# Minibinder contacts around an aspartate loop of a DUF393 protein

An aspartate, flanked by glycine and cysteine in a short loop, marked the modelled binding site on the DUF393 domain-containing protein from *Janibacter melonis*. An arginine-bearing helix and a strand with acidic residues lay nearby. All structures and binding effects described here were computed, and none was measured.

Target: MTPVLVYDGDCGMCTRAASLVSRRLRPSADTYDVEPSQALDLEALGLTTHQCEEALQWVGADGQVSSAQDAVARMLLASRSVVRPAGAALLLPGVNPLAGVVYRWVARNRHLFPGGTAACQLPPTP

Starting binder: MSAKEMKKELKKLLKEAKKKPDKTRKKAYKVFYEFRKLAKEGKISKSEAKEIREMAFDVLEEINN

Computed backbone of the complex, before any changes:
């Protein structure tokens, strides 16, 4: 199956990040899908609504599910070659737990990142 | 539904995004689902797929903004 990156379409920050991934990081539309969780049959993918609301999910070609920083790592490894080392780095034993802490902190504080705010930079005007 | 019909629907949804955000969101998700189905069947050119995908993201960003 084609890998799919599953994001929360109800989250403005998540949607902006997914848009950037789809436009800039994905080598072609055939490499992997970028889809809102609300548009998918989650049971067929082995996912729950709660999982997708809490974190980004990656469903690999073999049906393996990765979440949060692991999903980011797998997505980067499937992306353009310039970002693949970053994906590999996220899977390192020391780096991965730290990235998980950062990911969860960002997810808990997504109200600080409304749809107009990206990567803690100046927000675009809505 | 066809690629042309999806673009027409997405343009309509973009206009309605602020008026009826919950209804527009449900309709946008249906378009995402149909787009994925059509793309897997190979019935969308790369340029059409790029345009539709960008329009669909624009709708969700407008609702969420």
């Amino acid at each position: 199956m084609t890998p799919v990156l599953v994001y929360d379409g109800d989250c403005g920050m998540c949607t902006r990040a997914a848009s950037l991934v789809s436009r800039r990081l994905r080598p072609s539309a055939d490499t992997y899908d970028v889809e809102p969780s609300q548009a998918l049959d989650l049971e067929a993918l082995g996912l729950t609504t709660h999982q997708c609301e809490e974190a980004l999910q990656w469903v690999g070609a073999d049906g393996q599910v990765s979440s949060a920083q692991d999903a980011v790592a797998r997505m980067l490894l499937a992306s353009r070659s310039v970002v693949r080392p970053a994906g590999a780095a996220l899977l390192l034993p020391g780096v991965n737990p730290l990235a998980g802490v950062v990911y969860r902190w960002v997810a808990r504080n997504r109200h600080l990142f409304p749809g107009g705010t990206a990567a803690c930079q100046l927000p675009p005007t809505p | 539904m066809s690629a042309k019909e999806m673009k027409k629907e997405l343009k309509k949804l973009l206009k309605e995004a602020k008026k009826k955000p919950d209804k527009t969101r449900k309709k946008a998700y249906k378009v995402f689902y149909e787009f994925r189905k059509l793309a897997k069947e190979g019935k969308i050119s790369k340029s059409e797929a790029k345009e539709i995908r960008e329009m669909a993201f624009d709708v969700l960003e407008e609702i969420n903004n």

The binder's second helix met that aspartate, Asp10, and target residues from Asp33 to Leu40, while its third helix followed the target helix from Gly12 to Arg23. Each mutant was made from the incumbent, the best design at that point.

## The Asp10 loop

In Leu38Ser + Glu54Asp + Asn64Tyr, the original Leu38 had no steady target contact and Glu54 grazed target Arg23. Asn64 hydrogen-bonded to the target's Gly9 backbone and lay against Gly12. The result was a predicted gain, and this mutant became the incumbent.

Tyr64 bonded to the backbones of target Gly9 and Asp10 and covered Asp10, Cys11, Gly12 and Thr15. Asp54 formed a backbone hydrogen bond with target Arg23, while binder Arg25 lost its bond to Gly9. The ring's broader coverage plausibly helped, although no mutation was tested alone.

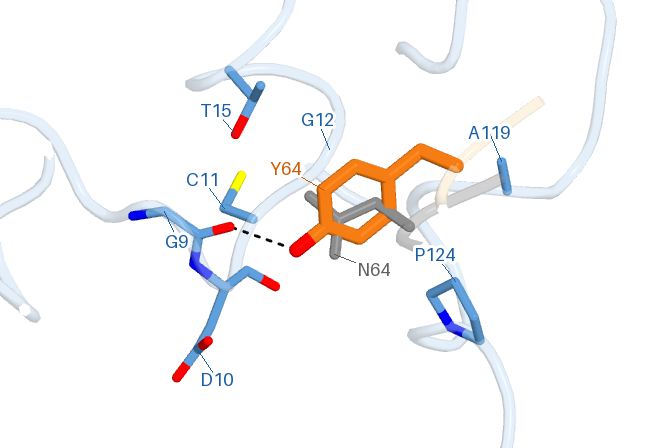
Asn64Tyr near target Gly9, Asp10, Cys11, Gly12 and Thr15, with the old side chain gray, the new one orange and target residues blue. Each close-up shows one of several predicted models, with close polar atoms joined by dashes; only those that persist from model to model count as bonds in the text.

Arg25Asp replaced an arginine that formed a salt bridge with target Asp10. It was predicted to diminish binding. The binder adopted a different pose, with Asp25 only brushing target Ala118, probably because a short acid could not pair with Asp10 and might repel it.

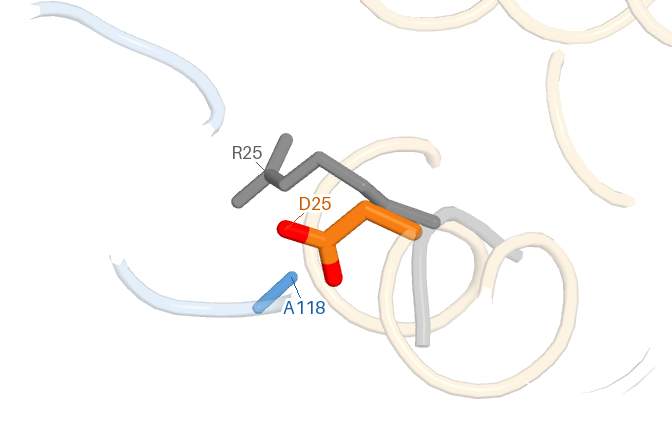
Arg25Asp near target Ala118, with the old binder laid onto the new pose.

## The target helix and Arg26

Arg53Asn changed a residue that hydrogen-bonded to target Ser22 and rested against Arg26. By the model, this mutant was more likely to bind, and it was carried forward. Asn53 bonded to both target residues. The neutral amide presumably relieved repulsion between two arginines while preserving polar contact.

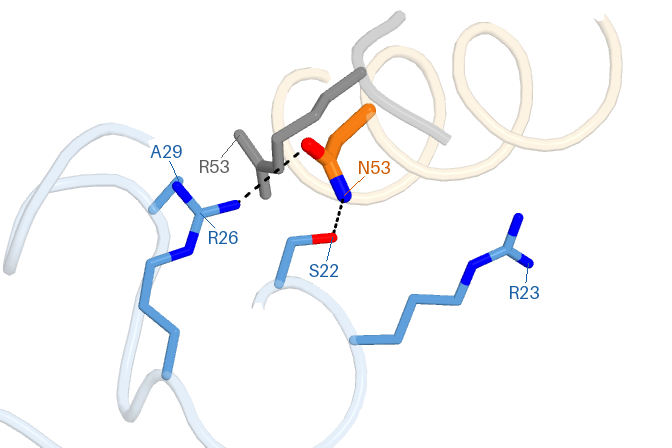
Arg53Asn with target Ser22, Arg23, Arg26 and Ala29.

Phe57Arg + Asp58Ser + Glu61Asp altered the third helix. Phe57 had nestled among target Tyr7, Ala18, Ser19 and Ser22, both acids had paired with Arg23, and Glu61 had also bonded to Ser19. A large predicted loss followed. The model could not place the binder reliably, so any explanation is tentative, but introducing charge at an aromatic packing site while disturbing two salt bridges was probably costly.

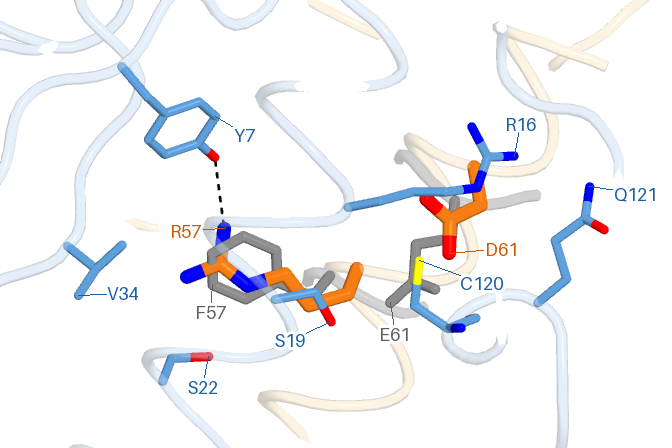
Phe57Arg and Glu61Asp with target Tyr7, Arg16, Ser19, Ser22 and Val34.

## The surface around Pro36

Phe32Glu exchanged a ring lying on target Pro36 for an acid, and was expected to reduce affinity. Glu32 sat near target Glu35, which binder Arg36 no longer touched, although binder Tyr29 gained contact with target Ala39. Lost nonpolar packing and repulsion between acids were both likely causes.

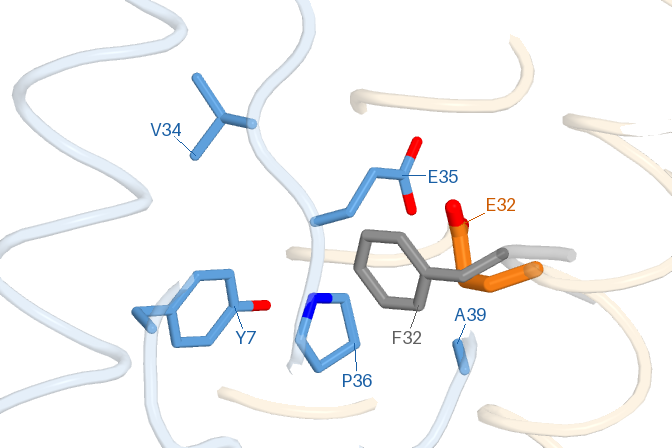
Phe32Glu beside target Glu35, Pro36 and Ala39.

Phe32Tyr + Asp54Gln + Asp58Glu changed the same ring and two partners of target Arg23. The model rated this mutant far less likely to bind. Tyr32 touched target Glu35, Pro36 and Ala39, but Gln54 and Glu58 made no lasting contact, and binder Arg36, Asn53 and Leu60 each lost an interaction. Loosening of the third helix may have outweighed the tyrosine's added packing.

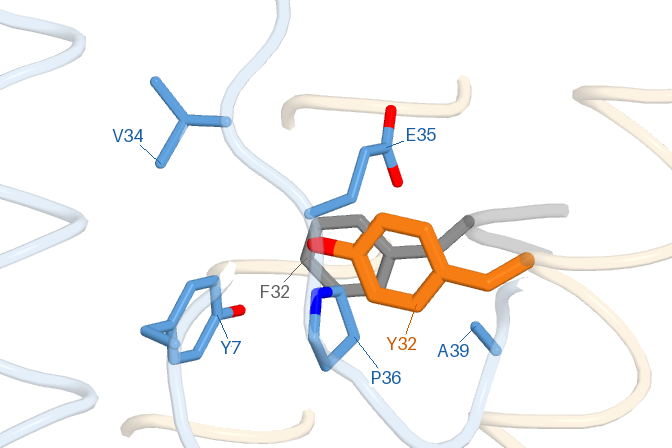
Phe32Tyr beside target Glu35, Pro36 and Ala39.

Tyr29Leu + Arg36Met + Phe57Trp spanned both contacting helices. On the target, Tyr29 had hydrogen-bonded to Gly9 and Asp10 and touched Pro36 and Gln38. Arg36 had paired with Asp33 and lain along Glu35 and Leu40, while Phe57 had occupied the patch beside Tyr7. Predicted binding fell sharply, and no dependable pose emerged. Leucine and methionine lack the original polar groups, and tryptophan may have been too bulky, but these effects could not be separated.

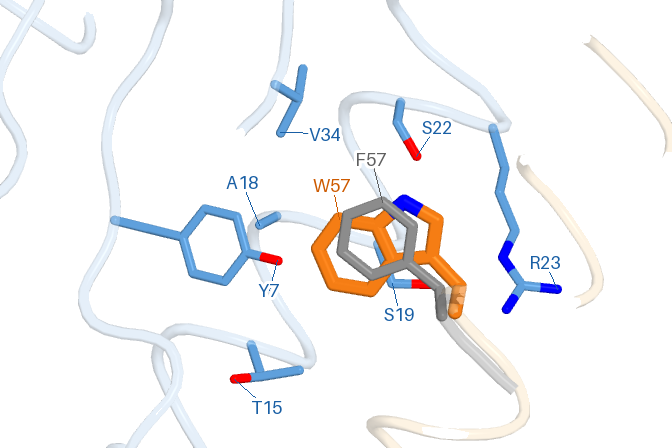
Phe57Trp near target Tyr7, Ala18, Ser19 and Ser22, with the mutant laid onto the incumbent's pose.

## The Arg23 side and the binder's outer surface

In Lys4Glu + Glu41Lys + Asp54Glu, only Asp54 had touched the target, through packing and a backbone hydrogen bond with Arg23. The outcome was a predicted loss. Glu54 kept the hydrogen bond without the packing, and the other two positions remained out of contact. That small difference did not clearly explain the result.

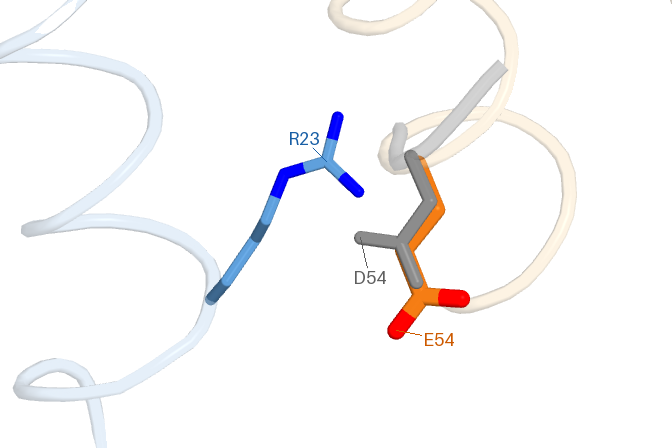
Asp54Glu beside target Arg23.

Tyr33Asp + Leu60His + Glu61Gln replaced the residues contacting, respectively, target Ala39, Thr15, and both Ser19 and Arg23. Affinity was expected to drop greatly. The binder's placement became uncertain, possibly because two packing residues turned more polar while a partner of Arg23 lost its charge.

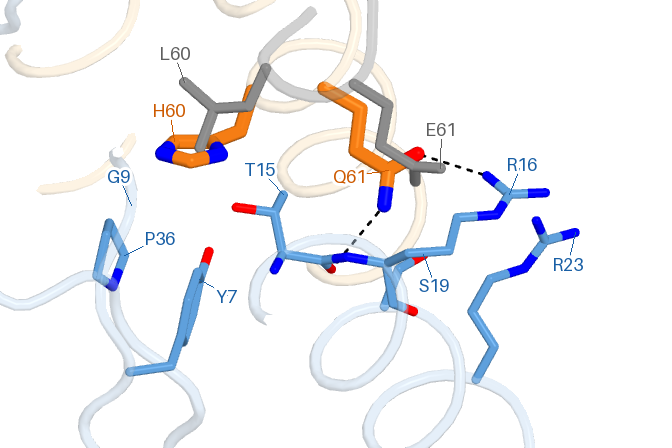
Leu60His and Glu61Gln with target Thr15, Arg16, Ser19 and Arg23.

Lys12Arg changed a first-helix residue with no steady target contact. Predicted binding was essentially unchanged, and the incumbent stayed. Arg12 also remained off the interface, consistent with a neutral exchange of positive side chains.

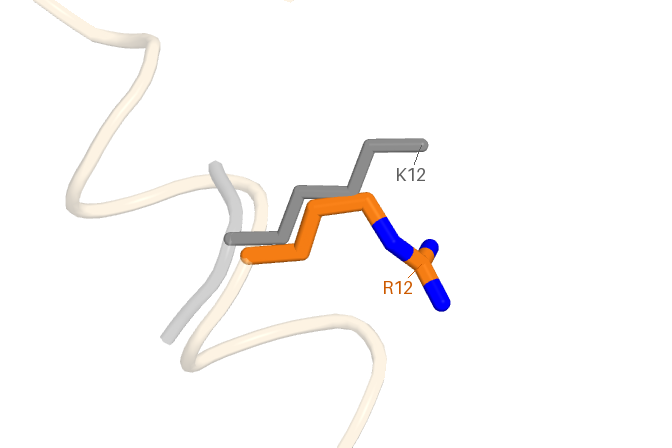
Lys12Arg, with no target residue close enough to be drawn.

Asp58Tyr put an aromatic ring in place of an acid paired with target Arg23. It produced a large predicted loss. Tyr58 scarcely reached Arg23, and binder Tyr33, Arg36 and Asp54 lost interactions with target Ala39, Asp33 and Arg23, respectively. The aspartate's salt bridge therefore appeared to help seat the wider interface.

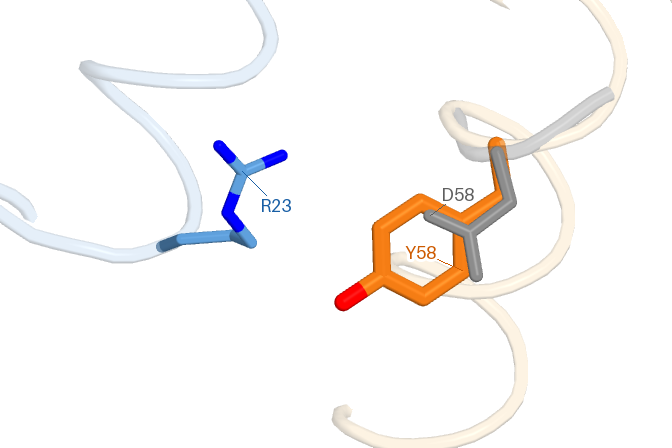
Asp58Tyr beside target Arg23.

## The edge near Asp33

Ala39Lys lengthened a binder residue that had made no consistent target contact. It was predicted to boost binding, and the mutant became the incumbent. Lys39 formed a salt bridge with target Asp33 and a hydrogen bond to the Ala29 backbone. These additions apparently outweighed its proximity to the positive charge of target Arg26.

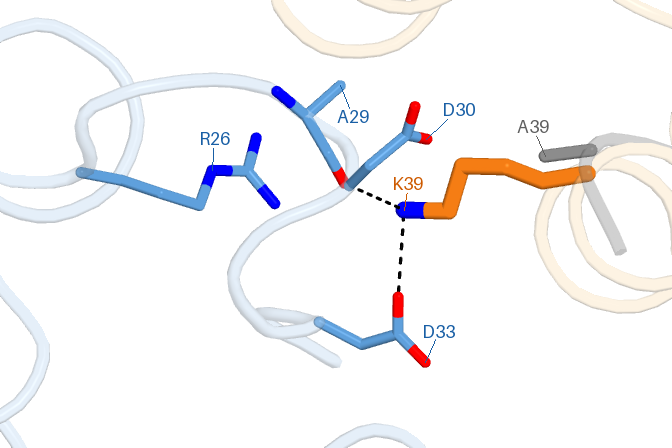
Ala39Lys with target Arg26, Ala29, Asp30 and Asp33.

## Across the two contacting helices

Glu61Tyr replaced the acid bonded to target Ser19 and Arg23. This mutant was much less likely to bind, by the model. Tyr61 leaned against target Arg16 instead, which seemed poor compensation for a hydrogen bond and a salt bridge.

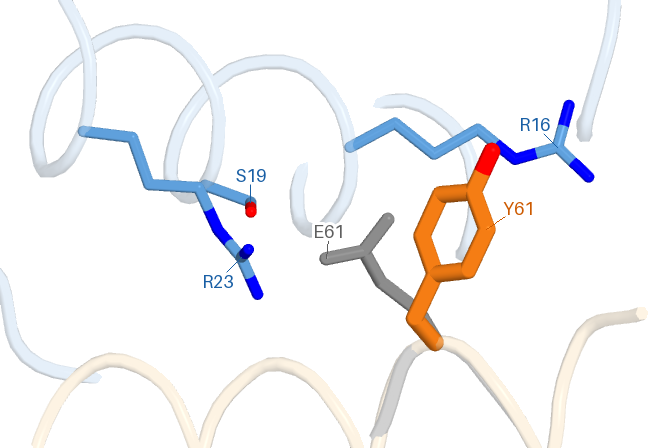
Glu61Tyr with target Arg16, Ser19 and Arg23.

Tyr33Phe removed the hydroxyl from a ring resting on target Ala39. Expected affinity stayed about level, and the mutation was not retained. Phe33 made the same contact, suggesting that the hydroxyl contributed little.

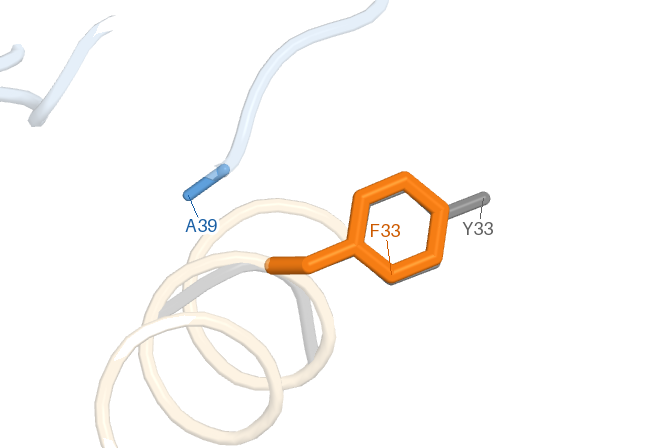
Tyr33Phe beside target Ala39.

Tyr29Ser + Phe32Val + Lys46Arg changed the tyrosine bonded to target Gly9 and Asp10, the ring over Pro36, and a lysine touching Asp30. The predicted loss was large, and the model settled on no reliable arrangement. Shrinking both aromatics probably stripped packing from Pro36, although a contribution from Lys46Arg could not be excluded.

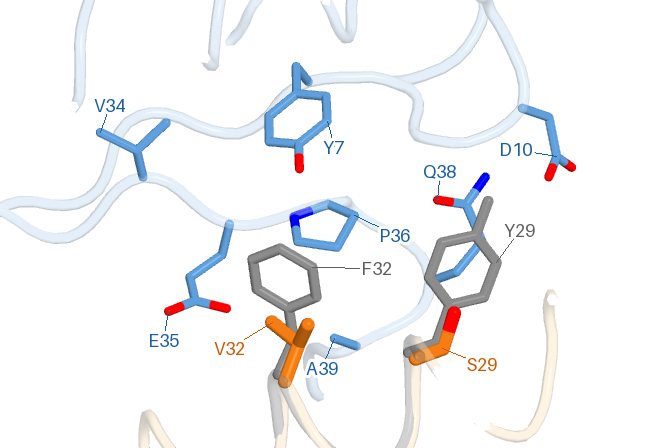
Tyr29Ser and Phe32Val near target Asp10, Pro36 and Gln38, with the mutant laid onto the incumbent's pose.

Phe57Leu altered the residue touching target Tyr7, Ala18, Ser19, Ser22 and Val34. The model predicted diminished binding. Leu57 reached only Ser19, and binder Tyr64 lost a backbone hydrogen bond with target Arg16. Hydrophobic character alone seemed insufficient, as the broad ring had spanned the target's helix and strands.

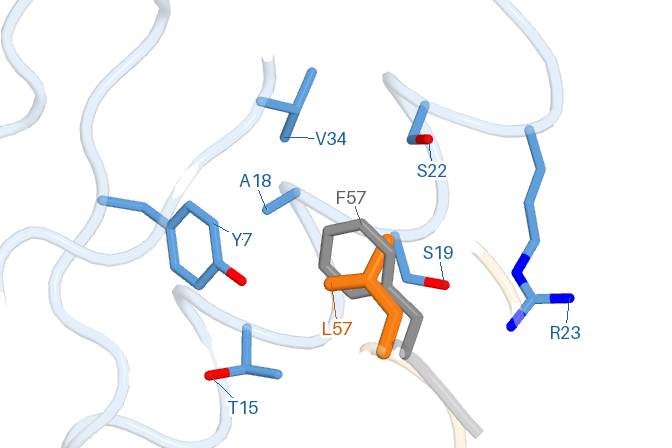
Phe57Leu among target Tyr7, Ala18, Ser19, Ser22 and Val34.

In Tyr33Met + Lys39Tyr + Asp58Glu, the original residues had engaged target Ala39, both Ala29 and Asp33, and Arg23, respectively. The combination was expected to reduce affinity severely. Met33 preserved its contact, Tyr39 merely rested on Ala29, and Glu58 had no steady partner. Binder Asn53, Asp54 and Tyr64 also lost interactions. The two missing salt bridges offered a likely explanation. Glutamate again failed to replace Asp58's contact, though it was never tested alone.

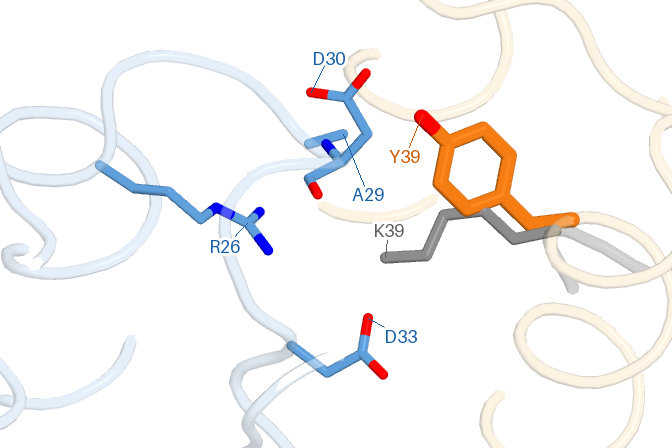
Lys39Tyr with target Arg26, Ala29, Asp30 and Asp33.

## The complete interface

The best design carried Leu38Ser + Ala39Lys + Arg53Asn + Glu54Asp + Asn64Tyr. Its interface was confidently modelled, and it showed a large predicted gain over the starting binder.

Final binder: MSAKEMKKELKKLLKEAKKKPDKTRKKAYKVFYEFRKSKKEGKISKSEAKEINDMAFDVLEEIYN

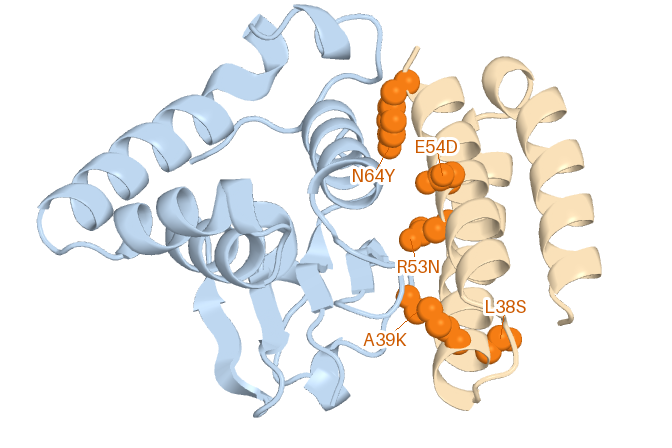
The final complex, with the target pale blue, the binder pale orange and side chains that differ from the start as orange spheres.

The predictions favored aromatic packing bordered by matched charges. Binder Phe57 suited the patch beside target Tyr7, Phe32 covered Pro36, and tyrosines 29 and 64 combined packing with hydrogen bonds to the Asp10 loop, although neither tyrosine was changed alone. Position 33 accepted tyrosine or phenylalanine.

Around these rings, the model preferred binder Arg25 opposite target Asp10, Arg36 and Lys39 opposite Asp33, and Asp54, Asp58 and Glu61 around Arg23, with neutral Asn53 beside Arg26. It disfavored placing acids near target Asp10 or Glu35, shrinking binder Phe57 to leucine, and trading either salt bridge with target Arg23 for a tyrosine ring.